Client: The target is a bacterial poly-beta-hydroxybutyrate polymerase N-terminal domain-containing protein: MEETGRTDVHSREAWTNWYLAWTSWQIASEGMPEYEVFKRARSPYETLSAREDRPETNGQHSWADLARADTEFQRAWRDWQRASGGMPEFSSYLLALDQWERVAPREPVETGSASD

The starting binder is a nanobody: QVQLVESGGGSVQAGGSLRLSCAASGTTFSIFVFGWFRQAPGKEREGVAALNRYTFLRYYADSVKGRFTVSLDNAKNTVYLQMNSLKPEDTALYYCAAARSFNGDRLNPDSYDYWGQGTQVTVSA

Structure prediction before any mutation:
């Protein structure tokens, strides 16, 4: 029942194809305003998140800044995807992701959790 | 095959801090998203935080924004949850979870494929 190497080869190939497609979509997106916004939106969010680790930085103003950065980053992600709607590289990325989900090993996810 | 092992739970007074760790092992290349969940007695398991390892997008429940931070050490395949300004209502069993895809809601437990056994966090007044 422990078929290890053969299934792993197919799933590793699917992952590799996904990773190549993901990389290609990023390269093809260079210069797109939406991709530039996505890249720029990540940095403020990471900076503000790091400040949450300091004991004296627990004010509500800091929380509000983090919430705004999070909202902007989520929006930038959606906008980049939407703007990519005619790009062959984005279509290939979506197909590679779908193929990964069909061939990758998947454990059943039962409703109500497995709390045995 | 992925195994997740949480650690770092314990008891603290309100206002205190804890840092949870989750070490992932196995075919970890297949993990796209790490998630932290919690379940208090008699309540549904709820999403706390999640991190997409490729986009670096982080997701937080509203109840923990500004107090909790999720992070990843790729070299150690270890995801962390830094919990600051802890409140008694944060008391719960905390689970690490991992997903092989980022289809679906990152804070919905049904989107996750692999689960740890949990580590207890208790916050006293």
């Amino acid at each position: 029942m422990e078929e290890t190497g053969r299934t792993d080869v197919h799933s590793r190939e699917a992952w590799t194809n996904w990773y190549l497609a993901w990389t290609s979509w990023q390269i093809a997106s260079e210069g797109m305003p939406e991709y530039e916004v996505f890249k720029r939106a990540r940095s403020p969010y990471e900076t503000l998140s790091a400040r949450e680790d300091r004991p004296e930085t627990n004010g509500q103003h800091s929380w509000a800044d983090l919430a705004r950065a999070d909202t902007e980053f989520q929006r930038a992600w959606r906008d980049w995807q939407r703007a990519s709607g005619g790009m062959p590289e984005f279509s290939s990325y979506l197909l590679a992701l779908d193929q990964w989900e069909r061939v990758a090993p998947r454990e059943p996810v039962e409703t109500g959790s497995a709390s045995d | 095959q992925v195994q997740l092992v949480e650690s770092g739970g314990g008891s603290v007074q309100a206002g205190g801090s804890l840092r949870l760790s989750c070490a992932a092992s196995g075919t970890t290349f297949s993990i796209f998203v790490f998630g932290w969940f919690r379940q208090a007695p008699g309540k549904e398991r709820e999403g706390v935080a999640a991190l997409n390892r490729y986009t670096f997008l982080r997701y937080y429940a509203d109840s923990v924004k500004g107090r909790f931070t999720v992070s990843l050490d790729n070299a150690k395949n270890t995801v962390y949850l830094q919990m600051n300004s802890l409140k008694p209502e944060d008391t719960a069993l905390y689970y690490c979870a991992a997903a092989r895809s980022f289809n679906g809601d990152r804070l919905n437990p049904d989107s996750y494929d692999y689960w740890g056994q949990g580590t207890q966090v208790t916050v006293s007044a």

How does it sit?

Consultant: Every structure and binding outcome here is computed, not measured. Numbering is sequential along each chain, with no antibody scheme.

The nanobody lies against helices rich in aromatic residues. Its CDR1 loop meets target Trp15, Trp18 and Trp100, while CDR2 runs from Trp15 and Trp22 across to Tyr45, Phe73 and Trp77. CDR3 hydrogen-bonds to target Glu101. This design is our first baseline.

Client: What does L57E do in CDR2?

Consultant: Binder Leu57 packs against target Phe73 and Trp77. The mutant is predicted to bind more weakly, and no reliable pose emerges. Burying a charged carboxylate against those rings is probably costly.

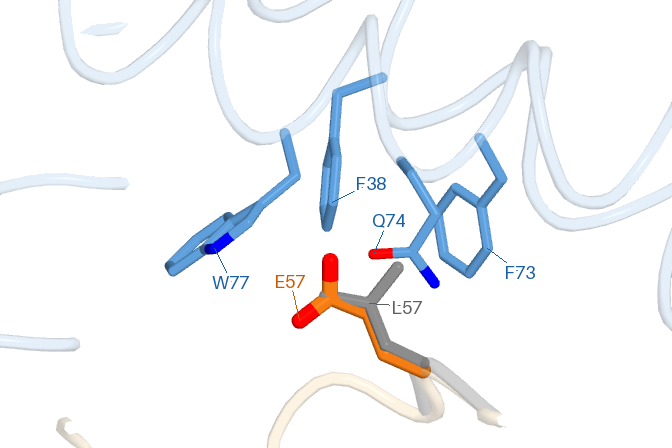
L57E laid onto the baseline pose near target Phe73 and Trp77, with the old side chain gray, the new one orange and target residues blue. Only one of the repeated predictions is pictured each time, with dashes for its possible hydrogen bonds; only those that persist from model to model count as bonds in the text.

Client: And S30I+D113N?

Consultant: Binder Ser30, in CDR1, rests on target Trp100, while Asp113, in CDR3, grazes target Arg106 and Glu107. The pair brings a large predicted gain and becomes the baseline. Ile30 still meets Trp100, and Asn113 has no lasting contact. The pose shifts, bringing binder Phe56 against target Phe73 and giving binder Phe102 a backbone hydrogen bond to target Glu101. Isoleucine plausibly covers the tryptophan better, but either substitution could be responsible.

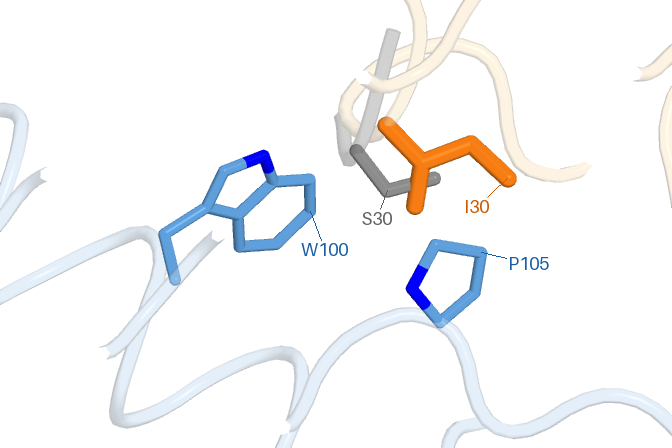
S30I beside target Trp100 and Pro105.

Client: What about Y54R+R58N, both in CDR2?

Consultant: Binder Tyr54 hydrogen-bonds to target Trp15 and Arg42 and nestles among Trp18, Tyr19 and Trp22. Binder Arg58 lies on target Tyr45, its backbone bonding to Gln74. The calculation strongly disfavors this mutant and cannot place it with confidence. Losing a ring from that aromatic cluster may be the cause, though the shorter residue at 58 could contribute.

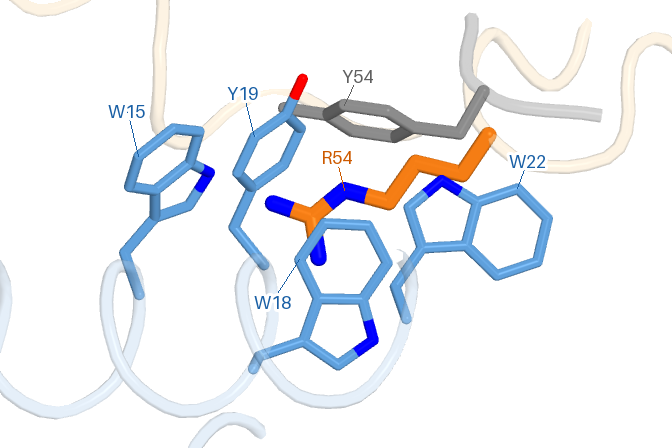
Y54R laid onto the baseline pose among target Trp15, Trp18, Tyr19 and Trp22.

Client: How does F56W+F102I fare?

Consultant: In CDR2, Phe56 touches target Arg42, Glu46 and Phe73. In CDR3, Phe102 touches target Trp18 and Leu97. The prediction is about level, so the baseline stays. Trp56 keeps only Arg42, while Ile102 keeps Leu97 and the backbone bond to Glu101. As the pose shifts, binder Tyr54 packs against target Trp15 and binder Asn103 against target Glu101, perhaps offsetting the losses.

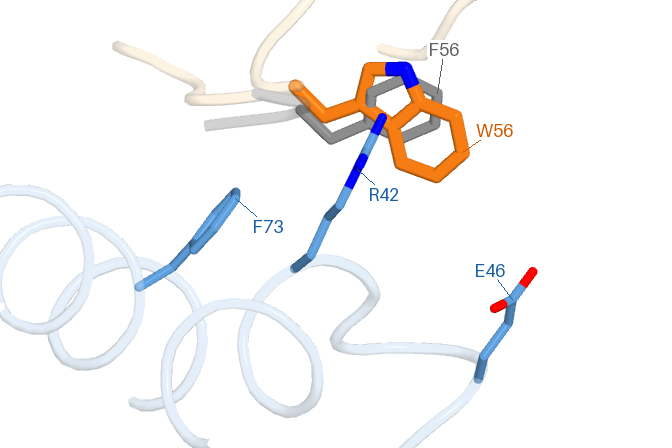
F56W near target Arg42, Glu46 and Phe73.

Client: What happens with R58K+Y114L?

Consultant: Binder Arg58 leans on target Tyr45, whereas Tyr114, in CDR3, only brushes target Glu107. The mutant comes out far behind in the prediction, with no dependable pose. Lysine keeps the charge but lacks arginine's flat end, which may matter against a ring. Tyr114 could also be supporting its own loop.

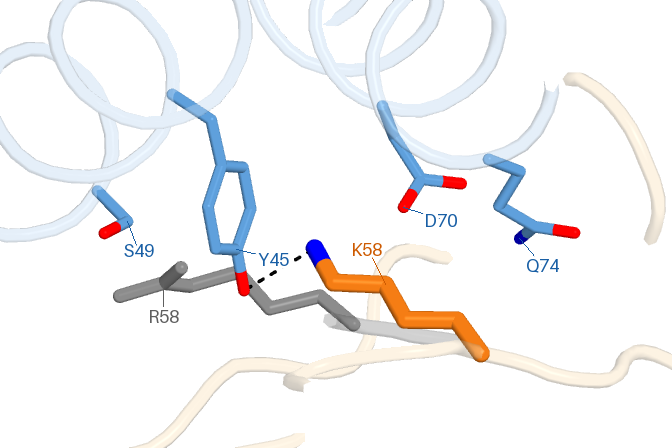
R58K near target Tyr45, Ser49, Asp70 and Gln74.

Client: And F32V+L57W?

Consultant: Phe32, in CDR1, sits among target Trp15, Trp18 and Trp100, and binder Leu57 touches target Phe73, Gln74 and Trp77. This is a large predicted loss, leaving the binding mode unresolved. Valine may leave a gap, tryptophan may crowd its site, or both.

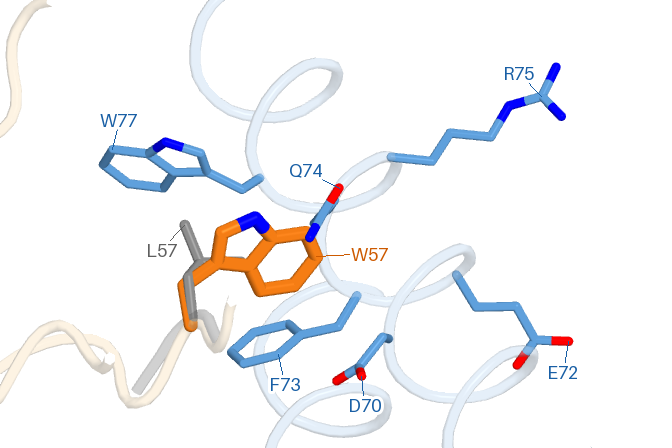
L57W laid onto the baseline pose near target Phe73, Gln74 and Trp77.

Client: What about L57F alone?

Consultant: It replaces the same leucine against target Phe73, Gln74 and Trp77. The mutant is predicted to bind much worse, and its placement is uncertain. Phenylalanine is hydrophobic too, so the site seems to need leucine's size and branched shape as well.

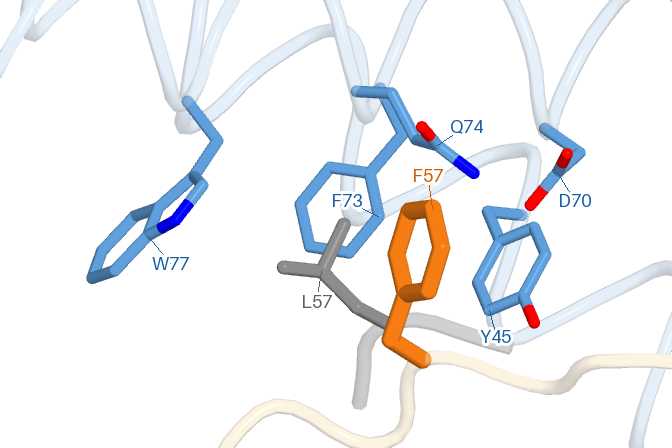
L57F near target Phe73, Gln74 and Trp77.

Client: Where does T55V+S101K land?

Consultant: Thr55, in CDR2, packs against target Trp77, and Ser101, in CDR3, hydrogen-bonds to target Glu101. The pair is heavily disfavored by the calculation, which finds no convincing arrangement. Both hydroxyls disappear, and lysine may be too long despite its complementary charge. Their effects cannot be separated.

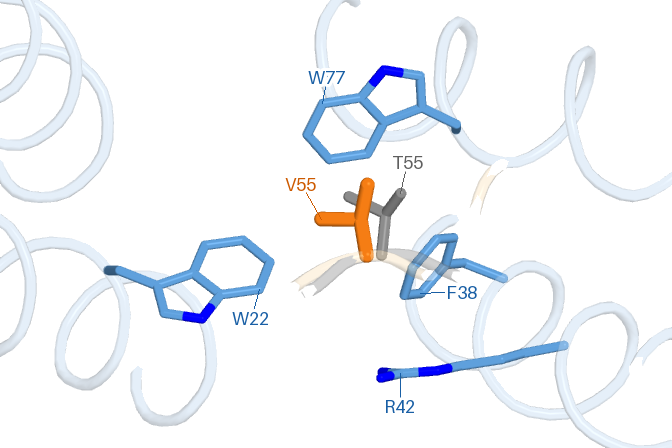
T55V among target Trp22, Phe38, Arg42 and Trp77.

Client: What does N103R do in CDR3?

Consultant: Binder Asn103 makes only glancing contact with target Glu101. Predicted binding is essentially unchanged, and the baseline stands. Arg103 forms salt bridges with target Asp98 and Glu101. The pose moves, and target Glu46 gains a salt bridge to binder Arg58 but loses binder Phe56. Such charge pairs may only repay the cost of shedding water.

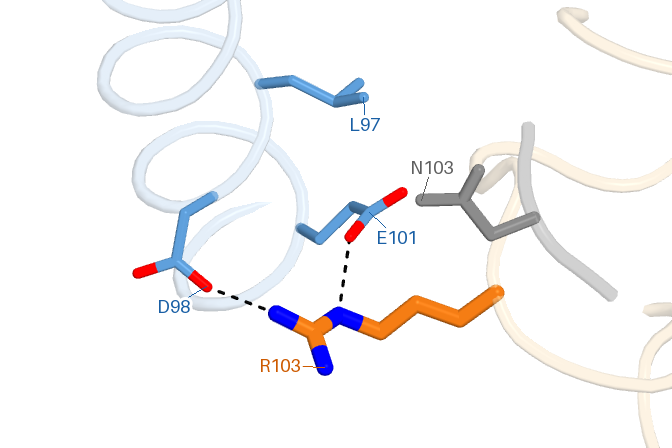
N103R beside target Leu97, Asp98 and Glu101.

Client: And T55S?

Consultant: That removes a methyl group from the binder threonine resting on target Trp77. Predicted binding is far weaker, without a trustworthy pose. The methyl may supply packing or steady the loop. Since the valine mutant also loses, the hydroxyl might matter too, though that mutant also carries S101K.

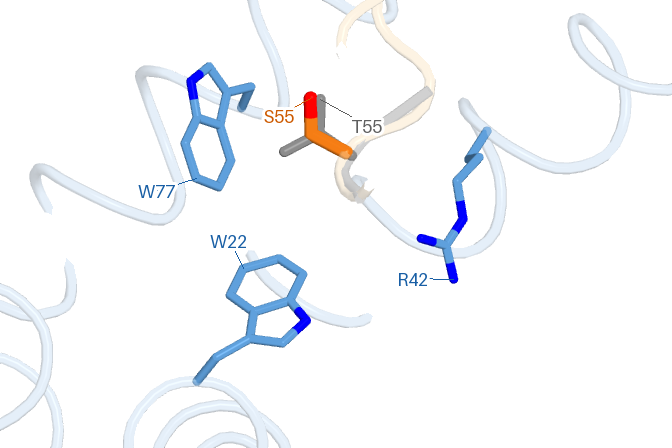
T55S laid onto the baseline pose near target Trp22, Arg42 and Trp77.

Client: How about I30L+Y54L?

Consultant: Binder Ile30 covers target Trp100, and Tyr54 occupies the cluster of target Trp15, Trp18, Tyr19 and Trp22. The mutant falls well behind in the prediction and has no settled pose. Leucine offers neither tyrosine's ring nor its hydroxyl, a likely cost, but altered branching at 30 may also count.

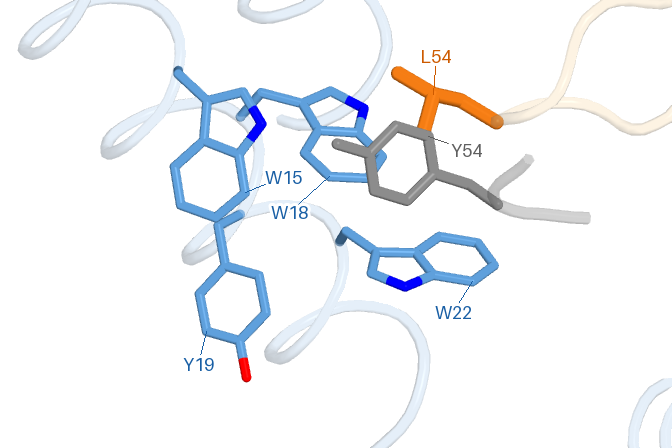
Y54L among target Trp15, Trp18, Tyr19 and Trp22.

Client: What about R58Y?

Consultant: Binder Arg58 has its side chain on target Tyr45 and a backbone bond to Gln74. The calculation rates the mutant about even, so it is not kept. Tyr58 retains both contacts, packs against target Asp70 and Phe73, and hydrogen-bonds to Tyr45 and the backbones of Leu66 and Asp70. Binder Phe56 loses target Phe73, while new contacts appear elsewhere. A flat group apparently serves here without positive charge, but the contacts do not explain the lack of gain.

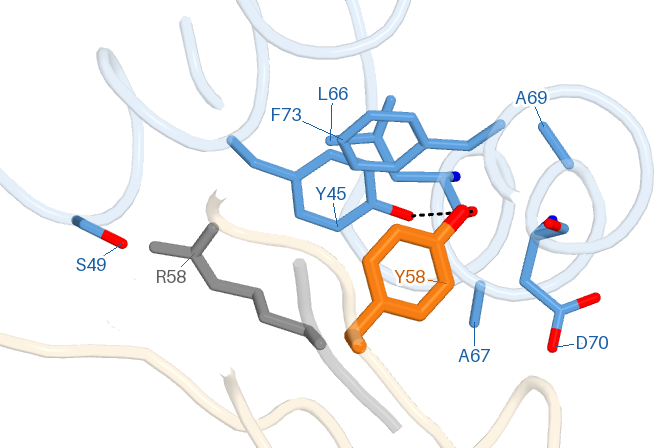
R58Y near target Tyr45, Leu66, Asp70 and Phe73.

Client: And F56G?

Consultant: That removes the binder ring lying against target Arg42, Glu46 and Phe73. The mutant is predicted to bind more tightly and becomes the baseline. Gly56 hardly reaches Arg42 and Phe73, but the pose shifts: binder Thr55 gains a backbone hydrogen bond to target Arg42, and binder Arg100 packs against target Trp100. Glycine's small size and flexibility may let the loop settle better.

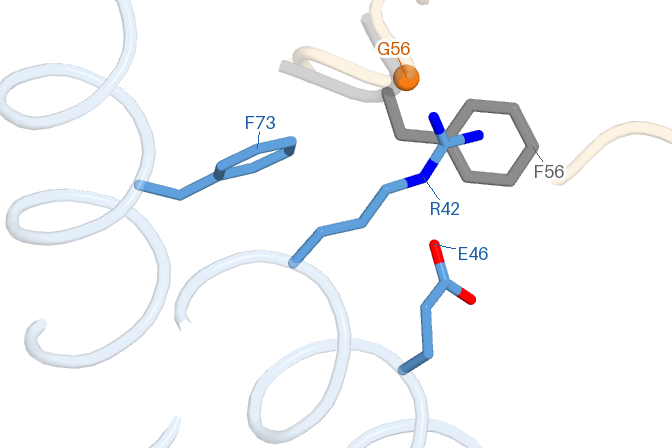
F56G near target Arg42, Glu46 and Phe73.

Client: What does I30F+F32L do in CDR1?

Consultant: Both binder residues touch target Trp100, and Phe32 also meets Trp15 and Trp18. The result is a steep predicted loss, with no clear docking position. Moving the ring from 32 to 30 may crowd one spot and underfill the other.

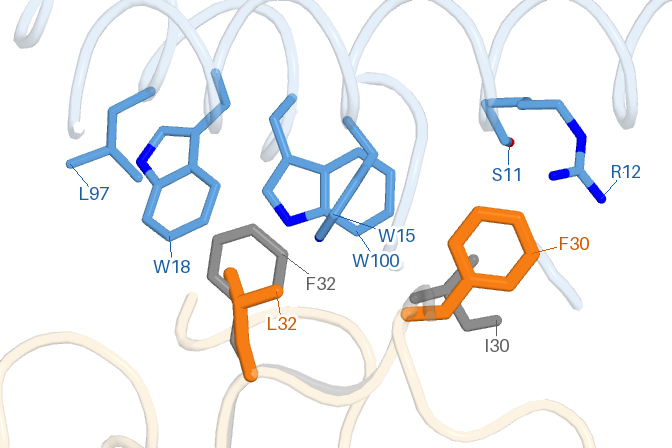
I30F+F32L near target Trp15, Trp18 and Trp100.

Client: And F32Y alone?

Consultant: It adds a hydroxyl to the ring among target Trp15, Trp18 and Trp100. The mutant is predicted to bind far worse and cannot be placed reliably. Given the valine and leucine mutants, this suggests a snug, nonpolar site matched to phenylalanine.

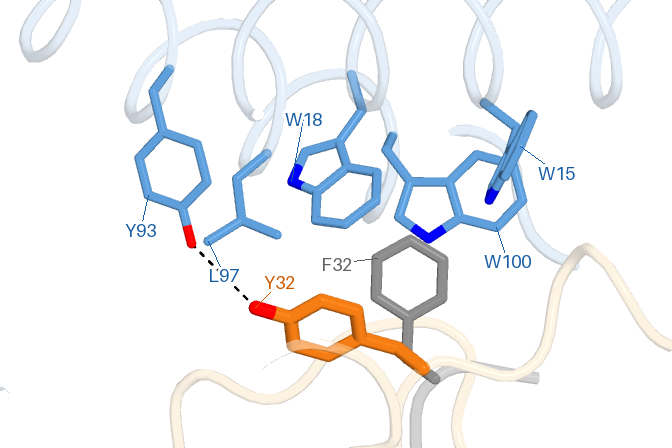
F32Y among target Trp15, Trp18, Tyr93, Leu97 and Trp100.

Client: How does L57H+F102Y fare?

Consultant: Binder Leu57 touches target Phe73, Gln74 and Trp77. Binder Phe102 now packs against target Trp18, Trp77 and Leu97, its backbone bonding to Glu101. The calculation sharply disfavors the pair, and the pose is left in doubt. Both put polar groups against hydrophobic surfaces. Other losses at 57 make histidine suspect, but tyrosine is not cleared.

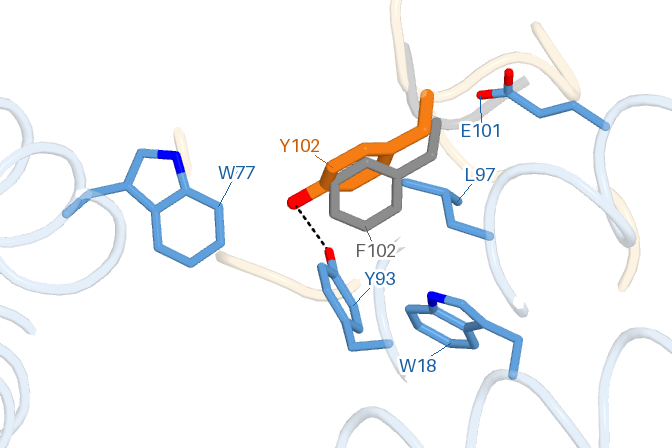
F102Y among target Trp18, Trp77, Tyr93, Leu97 and Glu101.

Client: Which design is best overall?

Consultant: The one carrying S30I+D113N+F56G. It comes out far ahead of the start in the prediction, with a moderately confident interface.

Its sequence is: QVQLVESGGGSVQAGGSLRLSCAASGTTFIIFVFGWFRQAPGKEREGVAALNRYTGLRYYADSVKGRFTVSLDNAKNTVYLQMNSLKPEDTALYYCAAARSFNGDRLNPDSYNYWGQGTQVTVSA

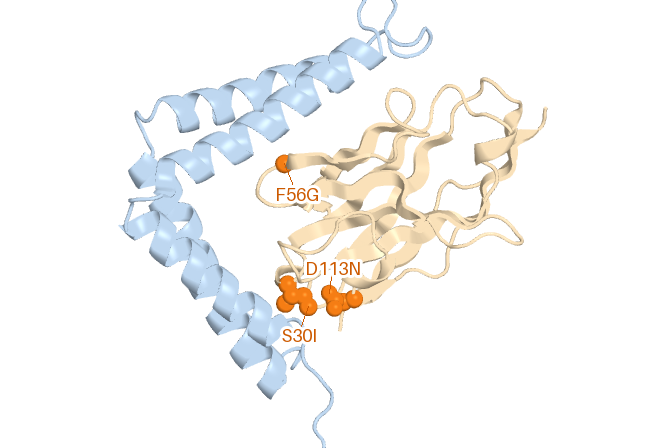
The final complex, with the target pale blue, the binder pale orange and side chains that differ from the start as orange spheres.

Client: So what does this target want from a binder?

Consultant: The predictions favor closely fitted side chains against its aromatic residues. That means binder Phe32 among target Trp15, Trp18 and Trp100, Thr55 on Trp77, and Leu57 against Phe73 and Trp77. Binder Tyr54 in the Trp15 to Trp22 cluster and Ile30 on Trp100 also look useful, though both are tested only in pairs.

They favor glycine at binder position 56 and accept a flat arginine or tyrosine at 58, against target Tyr45. In CDR3, they support a hydrophobic residue at 102 near target Leu97, with hydrogen bonds to Glu101.

They argue against charge or rings at 57, a hydroxyl at 32, and trimming Thr55. Extra salt bridges or contacts alone bring no predicted gain.